A tryptophan near the C-terminus is the only aromatic residue at this site on a lytic transglycosylase domain-containing protein from Aeromonas. The rest consists mainly of a leucine-rich loop and a helix bearing aliphatic side chains and arginines. The binder is a 65-residue minibinder that meets the site with two helices. All structures and outcomes here are computed predictions, and none comes from an assay.

Target sequence: MAQCAPKVPKDVLKKILRHESGGQALAVGLNSDLLQLKTQPKNQQQAERLIRILDAAGLSYDVGVGQVNSRNLSRWGVDPVAALDVCHNLELAQRVYVDCASRYNSVSEILSCYNTNDPLKGVKNGYVSKVLKGKGSVQVDVVKRERPGKPSKSSEPKSNSEREAGWIDDSEEWMKDDGWLQ

Starting binder sequence: EEEEIREKIREVYRYLRVAIEFFAEDPTEDNFDLLLDIMDSAAEVLRRIRRMMREERRRRRRGRR

Backbone model:
């Protein structure tokens, strides 16, 4: 989809999209140190509802193939549901990239800025390395019914360790009021 | 530190409340999967808080004598 983001070098754009969403147009991510969403929307309606719930809760989240952050969308007056559209999302992702490229010179700093708005945090947290070393092709689902393409092959889902262990109420006495909360 | 813990619990509460209300309005299997994922994420946050509380308790005992 280079024509939707012509100001981003094609090889860099492909690496970003592979890492951010694996080319999935309906990807929604939580931008939280603690909260993570492991299940991704399976269709447009589910993606729209999830976005509305995250927005109503005042949470920061990332939208679509380029994982554009909700704070940017809000600042730009863009409906986050509309940002699910692949080409629109790529234009918005390009806007983030170009802003970072206006402030920093190296691809490493620009990518770190895309991830964290900081030229070094994305290097230290491993984002830049993961983006630059990504393997395989990425295919982006276009909102056109005429493409018979398949989603790009992403990494295998991690095995889920479903624990039958414990409900919170049946925990050790350490959860009782020990004066931990004043 | 204690204020950080309280803020994280409030964040979890807001997320869970909206997710439950969202599910109740449209209880499909797909929406139920999203609710369960949210519940699992909240459980991980609570486990992190428990670890922080245990580390603080150890530090206070060690700080005496």
């Amino acid at each position: 989809m280079a024509q939707c983001a012509p100001k981003v070098p094609k090889d860099v754009l492909k690496k970003i999209l592979r890492h951010e969403s694996g080319g999935q147009a309906l990807a929604v991510g939580l931008n939280s140190d603690l909260l993570q969403l492991k299940t991704q929307p399976k269709n447009q309606q589910q993606a729209e509802r999830l976005i509305r719930i995250l927005d109503a809760a005042g949470l920061s989240y990332d939208v679509g193939v380029g994982q554009v952050n909700s704070r940017n969308l809000s600042r730009w007056g863009v409906d986050p549901v509309a940002a699910l559209d692949v080409c629109h999302n790529l234009e918005l992702a390009q806007r983030v990239y170009v802003d970072c490229a206006s402030r920093y010179n190296s691809v490493s700093e620009i990518l770190s800025c895309y991830n964290t708005n900081d030229p070094l945090k994305g290097v230290k947290n491993g984002y830049v390395s993961k983006v630059l070393k990504g393997k395989g092709s990425v295919q982006v689902d276009v909102v056109k019914r005429e493409r018979p393409g398949k989603p790009s092959k992403s990494s295998e889902p991690k095995s889920n360790s479903e624990r039958e262990a414990g409900w919170i109420d049946d925990s050790e006495e350490w959860m009782k009021d020990d004066g931990w909360l004043q | 530190e204690e204020e950080e813990i309280r803020e994280k619990i409030r964040e979890v509460y807001r997320y869970l409340r909206v997710a439950i209300e969202f599910f109740a309005e449209d209880p499909t299997e797909d929406n139920f999967d999203l609710l369960l994922d949210i519940m699992d994420s909240a459980a991980e946050v609570l486990r992190r808080i428990r670890r922080m509380m245990r580390e603080e308790r150890r530090r206070r005992r060690r700080g005496r004598r």

At the start, the binder's first helix runs past the target's Trp180, Leu34, Leu35, Leu59 and Ile53, while its second follows the target loop from Leu34 to Lys42. Each trial alters the baseline, the best design so far, which stays in place unless a change improves on it.

The first trial, Tyr15Gln, replaces a first-helix ring that rests against the target's Leu30, Leu35, Leu54 and Leu59. The variant is predicted to bind more weakly than the baseline. No reliable pose emerges, so its contacts are unknown, but a polar amide is probably a poor partner for a cluster of leucines.

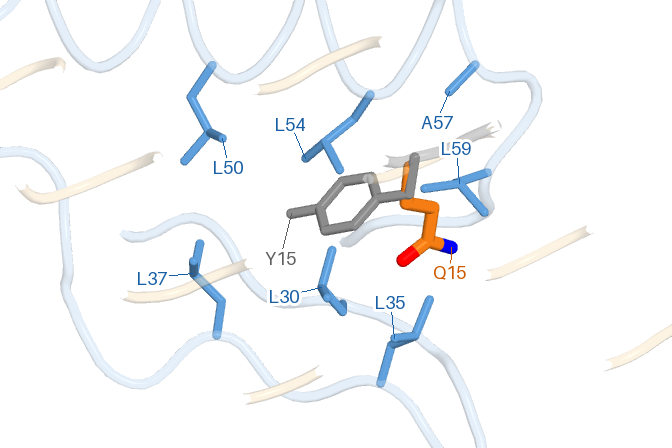
Tyr15Gln, laid onto the earlier pose near target Leu30, Leu35, Leu54 and Leu59, with the old side chain gray, the new one orange and target residues blue. Here and below, any dashes link polar atoms that lie close in one sampled model; the text follows the consensus of the predictions, so the two can differ.

Phe22Lys changes a first-helix residue that lies against the target's Arg49 and Ile53 and makes a backbone hydrogen bond with Arg49. The binder's predicted hold is essentially unchanged. In a shifted pose, the lysine keeps only Ile53, where its methylene groups may partly stand in for the ring.

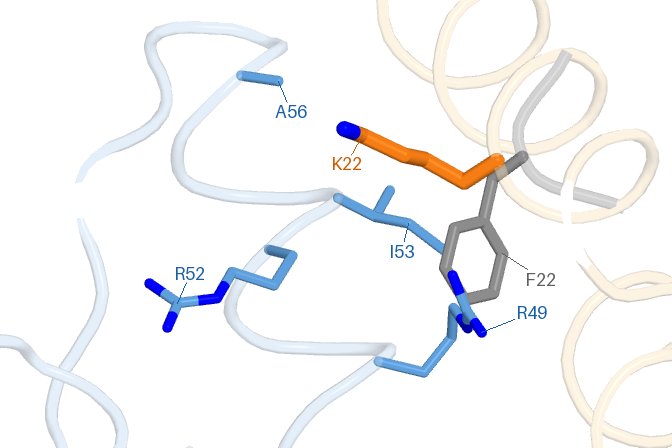
Phe22Lys near target Arg49, Arg52, Ile53 and Ala56, with the old binder laid onto the new pose.

Ala42Ser adds a hydroxyl to a second-helix residue that only grazes the target's Leu35. This is likely a wash. The serine is just as peripheral, and although the binder moves and its Arg48 gains a hydrogen bond to the backbone of target Leu34, no net benefit appears.

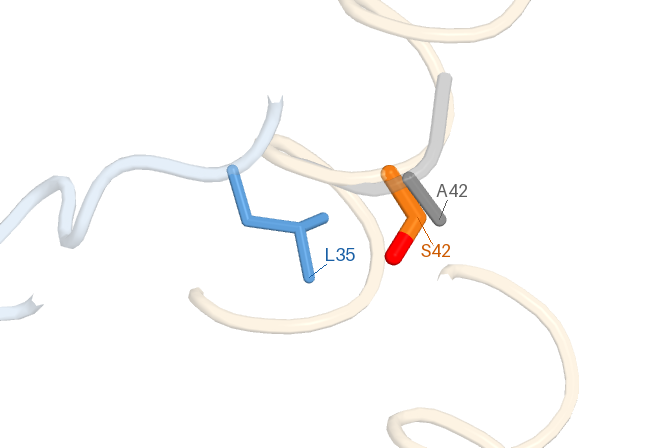
Ala42Ser beside target Leu35, with the old binder laid onto the new pose.

Tyr15Met puts a flexible thioether in place of the ring among the target's leucines. In comparison to the baseline, computed affinity is about the same. Methionine retains only Leu59, while the repositioned binder brings its Arg14 against target Ala57. Nonpolar character may be what lets methionine replace tyrosine without the cost of glutamine.

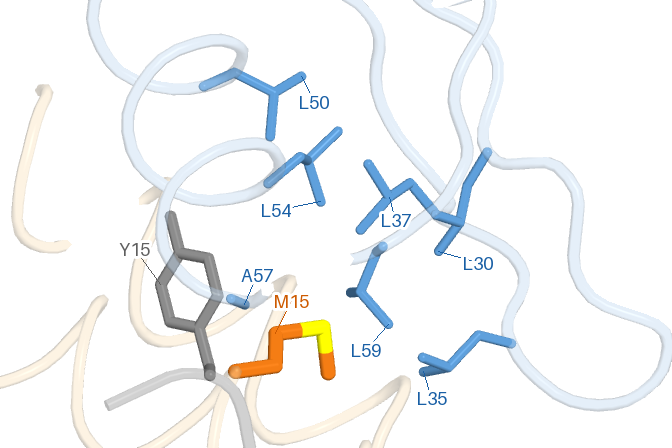
Tyr15Met among target Leu30, Leu35, Leu54 and Leu59.

Glu2Pro alters the start of the first helix, where the glutamate has no lasting contact with the target. The variant is expected to bind on par with the baseline. Proline makes no steady contact either, and is generally tolerated in a helix's first turn. The pose shifts, and binder Arg48 again finds the backbone of target Leu34.

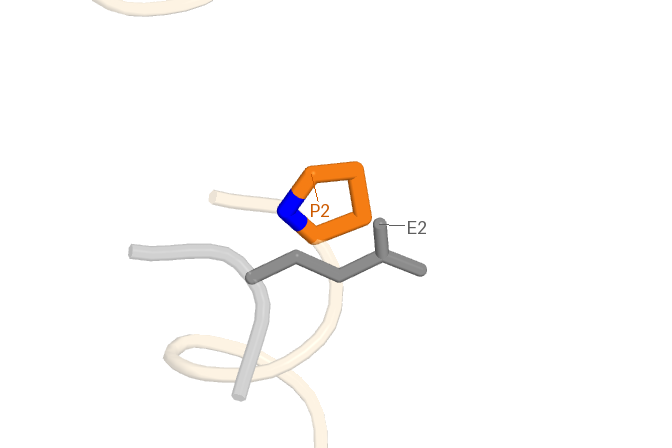
Glu2Pro, with the old binder laid onto the new pose and no target residue close enough to draw.

Tyr15Val offers the tyrosine's leucine neighbors a short, branched side chain. The modelled grip stays much as it was. Valine touches the target's Leu35, Ala57 and Leu59 in an adjusted pose. That so small a residue matches tyrosine suggests that the tyrosine makes imperfect use of its bulk.

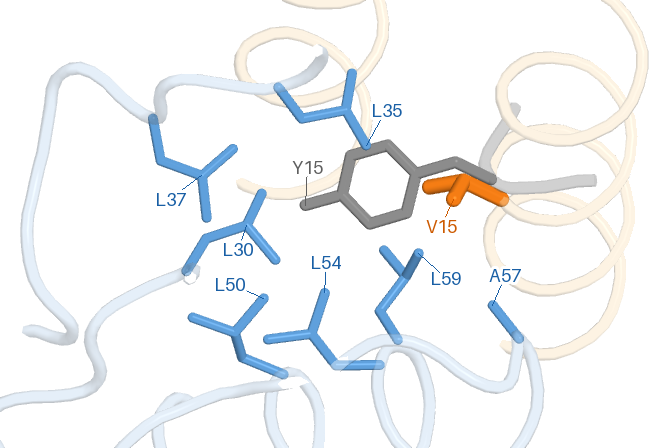
Tyr15Val near target Leu35, Ala57 and Leu59.

Tyr15Phe keeps the ring in the same leucine cluster and removes its hydroxyl. This is likely a large improvement, and it becomes the baseline. As the binder resettles, the ring gives up the target's Leu30, keeps Leu35, Leu54 and Leu59, and adds Leu37 and Ile53. Binder Phe22 also reaches target Ala56, and binder Arg48 bonds to the backbone of target Leu34. The series suggests a pocket that rewards bulk without polarity: tyrosine carries a hydroxyl that is costly to bury, while methionine and valine fill less space.

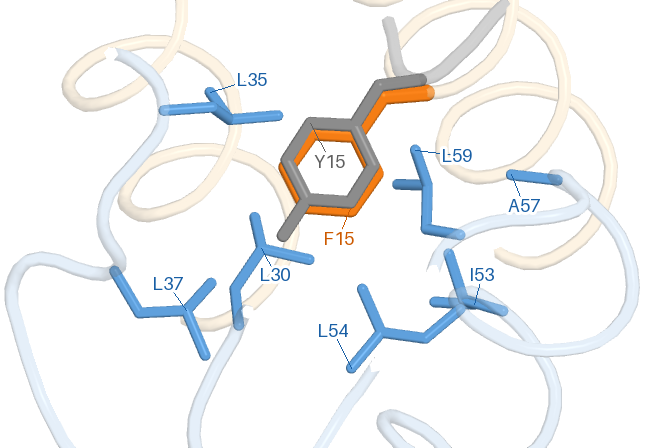
Tyr15Phe among target Leu35, Leu37, Ile53, Leu54 and Leu59.

Asn31Ala trims a second-helix amide that only brushes the target's Arg49. Against the new baseline, the variant shows a predicted loss of affinity. Alanine sits against Arg49, and the shifted binder gains polar links to the target's Ser32, Lys42 and Asn43. These contacts do not explain the loss.

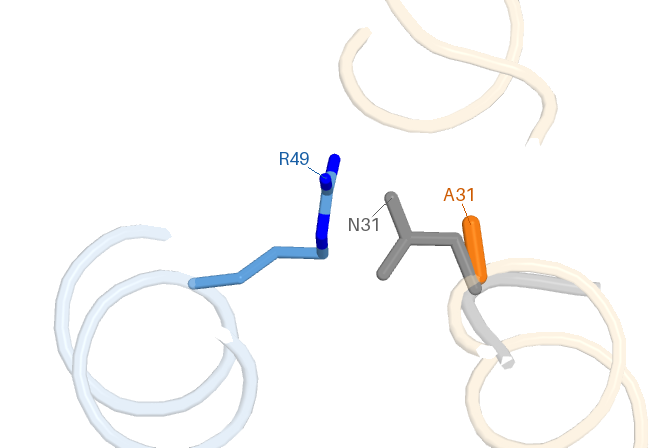
Asn31Ala beside target Arg49, with the old binder laid onto the new pose.

Ser41Asn enlarges a second-helix residue that hydrogen-bonds to the backbone of the target's Gln36. Weaker binding is expected. Asparagine keeps the bond and leans on Gln36, and binder Glu44 pairs with target Lys38. However, the binder's Ile38 leaves target Ile53 and its Arg48 no longer rests on target Leu34. The amide may nudge the helix into a less favorable position.

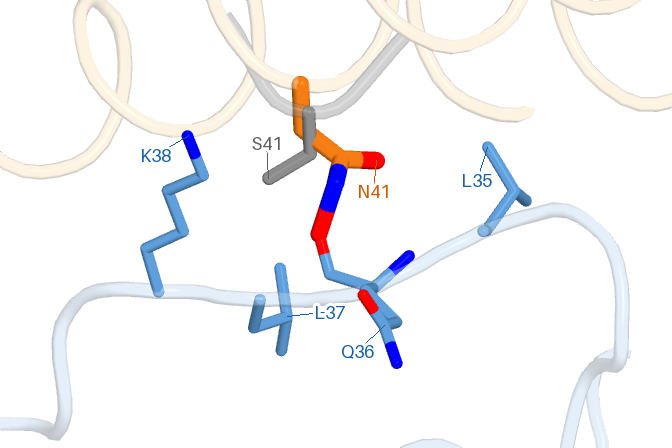
Ser41Asn beside target Leu35, Gln36, Leu37 and Lys38.

Val18Asn introduces an amide on the first helix, where valine covers the target's Ile53, Ala56 and Ala57. The predicted hold loosens sharply. Asparagine keeps only Ala56, and binder Phe22 loses that same alanine as the pose moves. The likely cause is that this patch of the target helix presents hydrocarbon side chains, which cannot repay an amide for shedding its water.

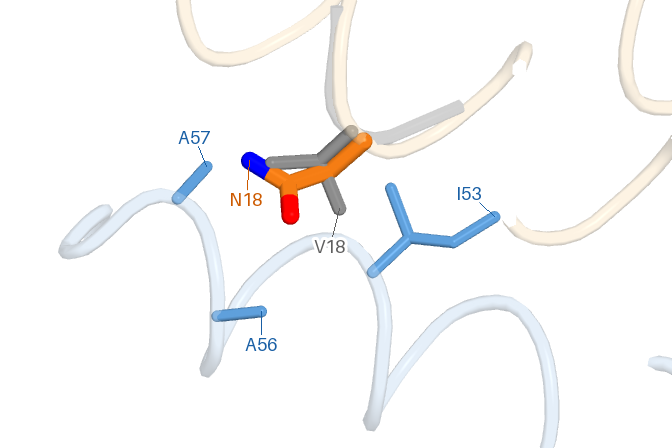
Val18Asn facing target Ile53, Ala56 and Ala57.

Lys8Glu reverses the charge of a first-helix residue that, in the current baseline, forms a salt bridge with the target's Asp33 and lies against its Leu34. It is likely an improvement and is carried forward. Glutamate keeps Leu34 and hydrogen-bonds to target Ser32, despite the like charge of Asp33 nearby. In the new pose, binder Phe15 reaches target Leu50, and binder Phe22 and Asn31 hydrogen-bond with target Arg49. Meanwhile, binder Asp26 loses its salt bridge to Arg49, and binder Asp37 parts from target Lys38. The gain may come from this overall reseating, since local charge alone would argue against it.

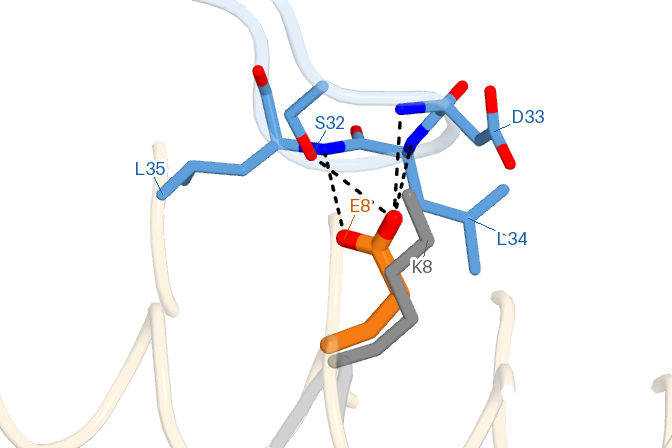
Lys8Glu near target Ser32, Asp33 and Leu34, with the old binder laid onto the new pose.

Arg14Lys preserves the charge of a first-helix residue that lies on the target's Ala57 and hydrogen-bonds to its backbone. Relative to the baseline, computed affinity falls steeply. Lysine still touches Ala57 but loses the bond. The binder shifts, gaining some polar contacts while losing others, and its Phe15 slips from target Leu50. Arginine's longer reach and multiple donors probably secure the end of the target helix in a way that charge alone cannot.

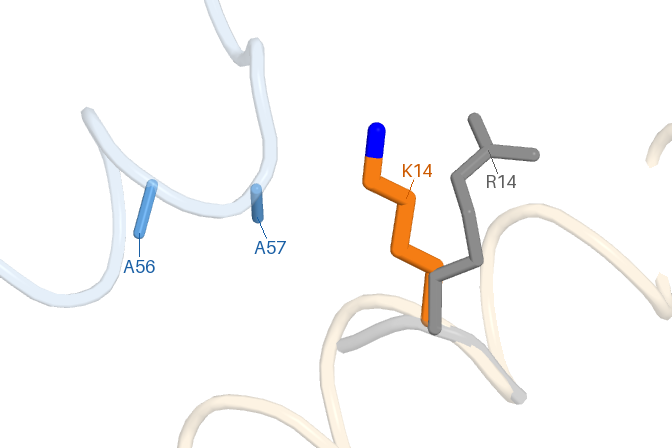
Arg14Lys beside target Ala56 and Ala57, with the old binder laid onto the new pose.

Glu4Phe places a ring early in the first helix, where the glutamate has no persistent target partner. The variant is predicted to bind more strongly, and it becomes the baseline. Phenylalanine settles on the target's Asp33 and Leu34. With the accompanying shift, binder Ser41 picks up a bond to the backbone of target Gln36, while binder Met52 leaves target Leu34. Covering that leucine is a plausible source of the gain, and removing a negative charge near Asp33 may help.

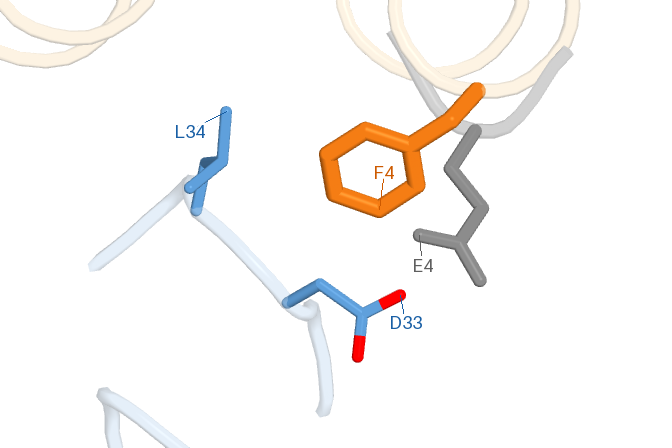
Glu4Phe next to target Asp33 and Leu34.

Ile49Leu swaps isomers at a second-helix position that also rests on the target's Leu34. The modelled hold loosens. Leucine keeps the contact, but binder Phe15 loses target Leu50, and binder Asp37 trades its salt bridge with target Lys42 for a hydrogen bond to Thr39. The different branching may subtly disturb packing, though the local contact offers no clear explanation.

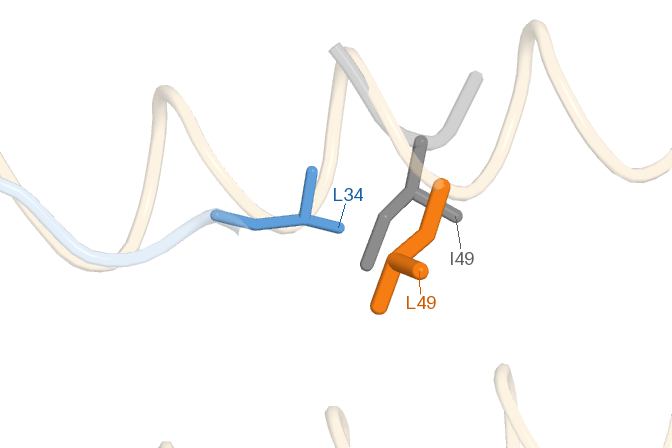
Ile49Leu beside target Leu34.

Ser41Asp brings a charge to the serine that now bonds to the backbone of both Gln36 and Lys38 on the target. The change is likely neutral. Aspartate keeps the Lys38 bond and touches target Leu37, while binder Ile38 and Glu44 come to rest on target Ile53 and Lys38, respectively. Asparagine is of similar size but fared worse in an earlier baseline, so aspartate's charge near a lysine may offset its extra bulk.

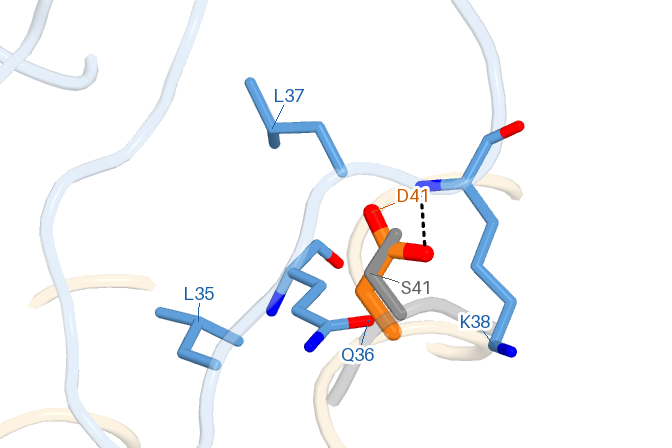
Ser41Asp beside target Gln36, Leu37 and Lys38.

Ala19Gly removes a first-helix methyl group that lies against the target's Ile53. Compared with the baseline, predicted affinity hardly changes. Glycine makes only glancing contact, and binder Phe15 loses target Leu50, but the binder's own Leu34 now meets Ile53, perhaps compensating among several small rearrangements.

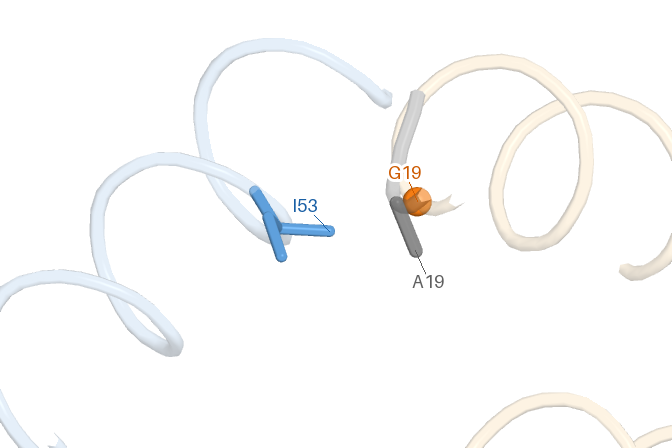
Ala19Gly facing target Ile53.

The best design overall is Glu4Phe/Lys8Glu/Tyr15Phe. It is predicted to bind far better than the starting design, and its interface is modelled with confidence.

Final binder sequence: EEEFIREEIREVYRFLRVAIEFFAEDPTEDNFDLLLDIMDSAAEVLRRIRRMMREERRRRRRGRR

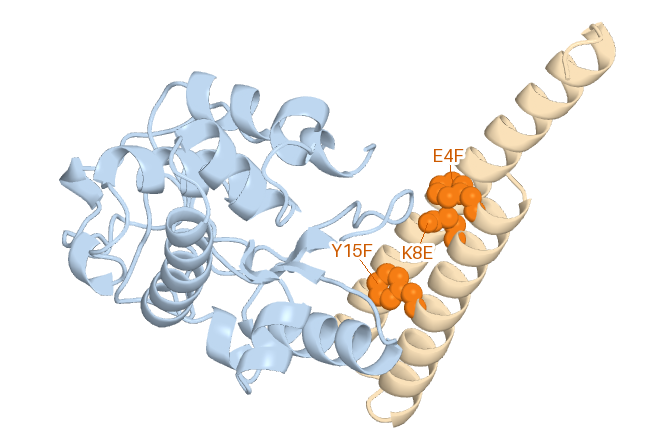
The final complex, with the target pale blue, the binder pale orange and the side chains that differ from the start as orange spheres.

The predictions favor a nonpolar core on the binder's first helix. Position 15 does best with phenylalanine, which fits among the target's Leu35, Leu37, Leu50, Ile53, Leu54 and Leu59. Position 18 suits a hydrophobic residue such as valine over target Ile53, Ala56 and Ala57. Toward the edge, the target's Leu34 is well served by the binder's Phe4 and Ile49, whereas Trp180 is not among the final design's main contacts.

Around this core, the models favor arginine at binder position 14 for the backbone of target Ala57, asparagine at 31 beside target Arg49, and serine or aspartate at 41 for the loop backbone. Glutamate outperforms lysine at 8, although no simple charge rule accounts for it. Positions 2, 19, 22 and 42 tolerate the single substitutions tried. The changes to avoid are polar amides at 15 and 18, asparagine at 41, alanine at 31, and the seemingly conservative swaps to lysine at 14 and leucine at 49.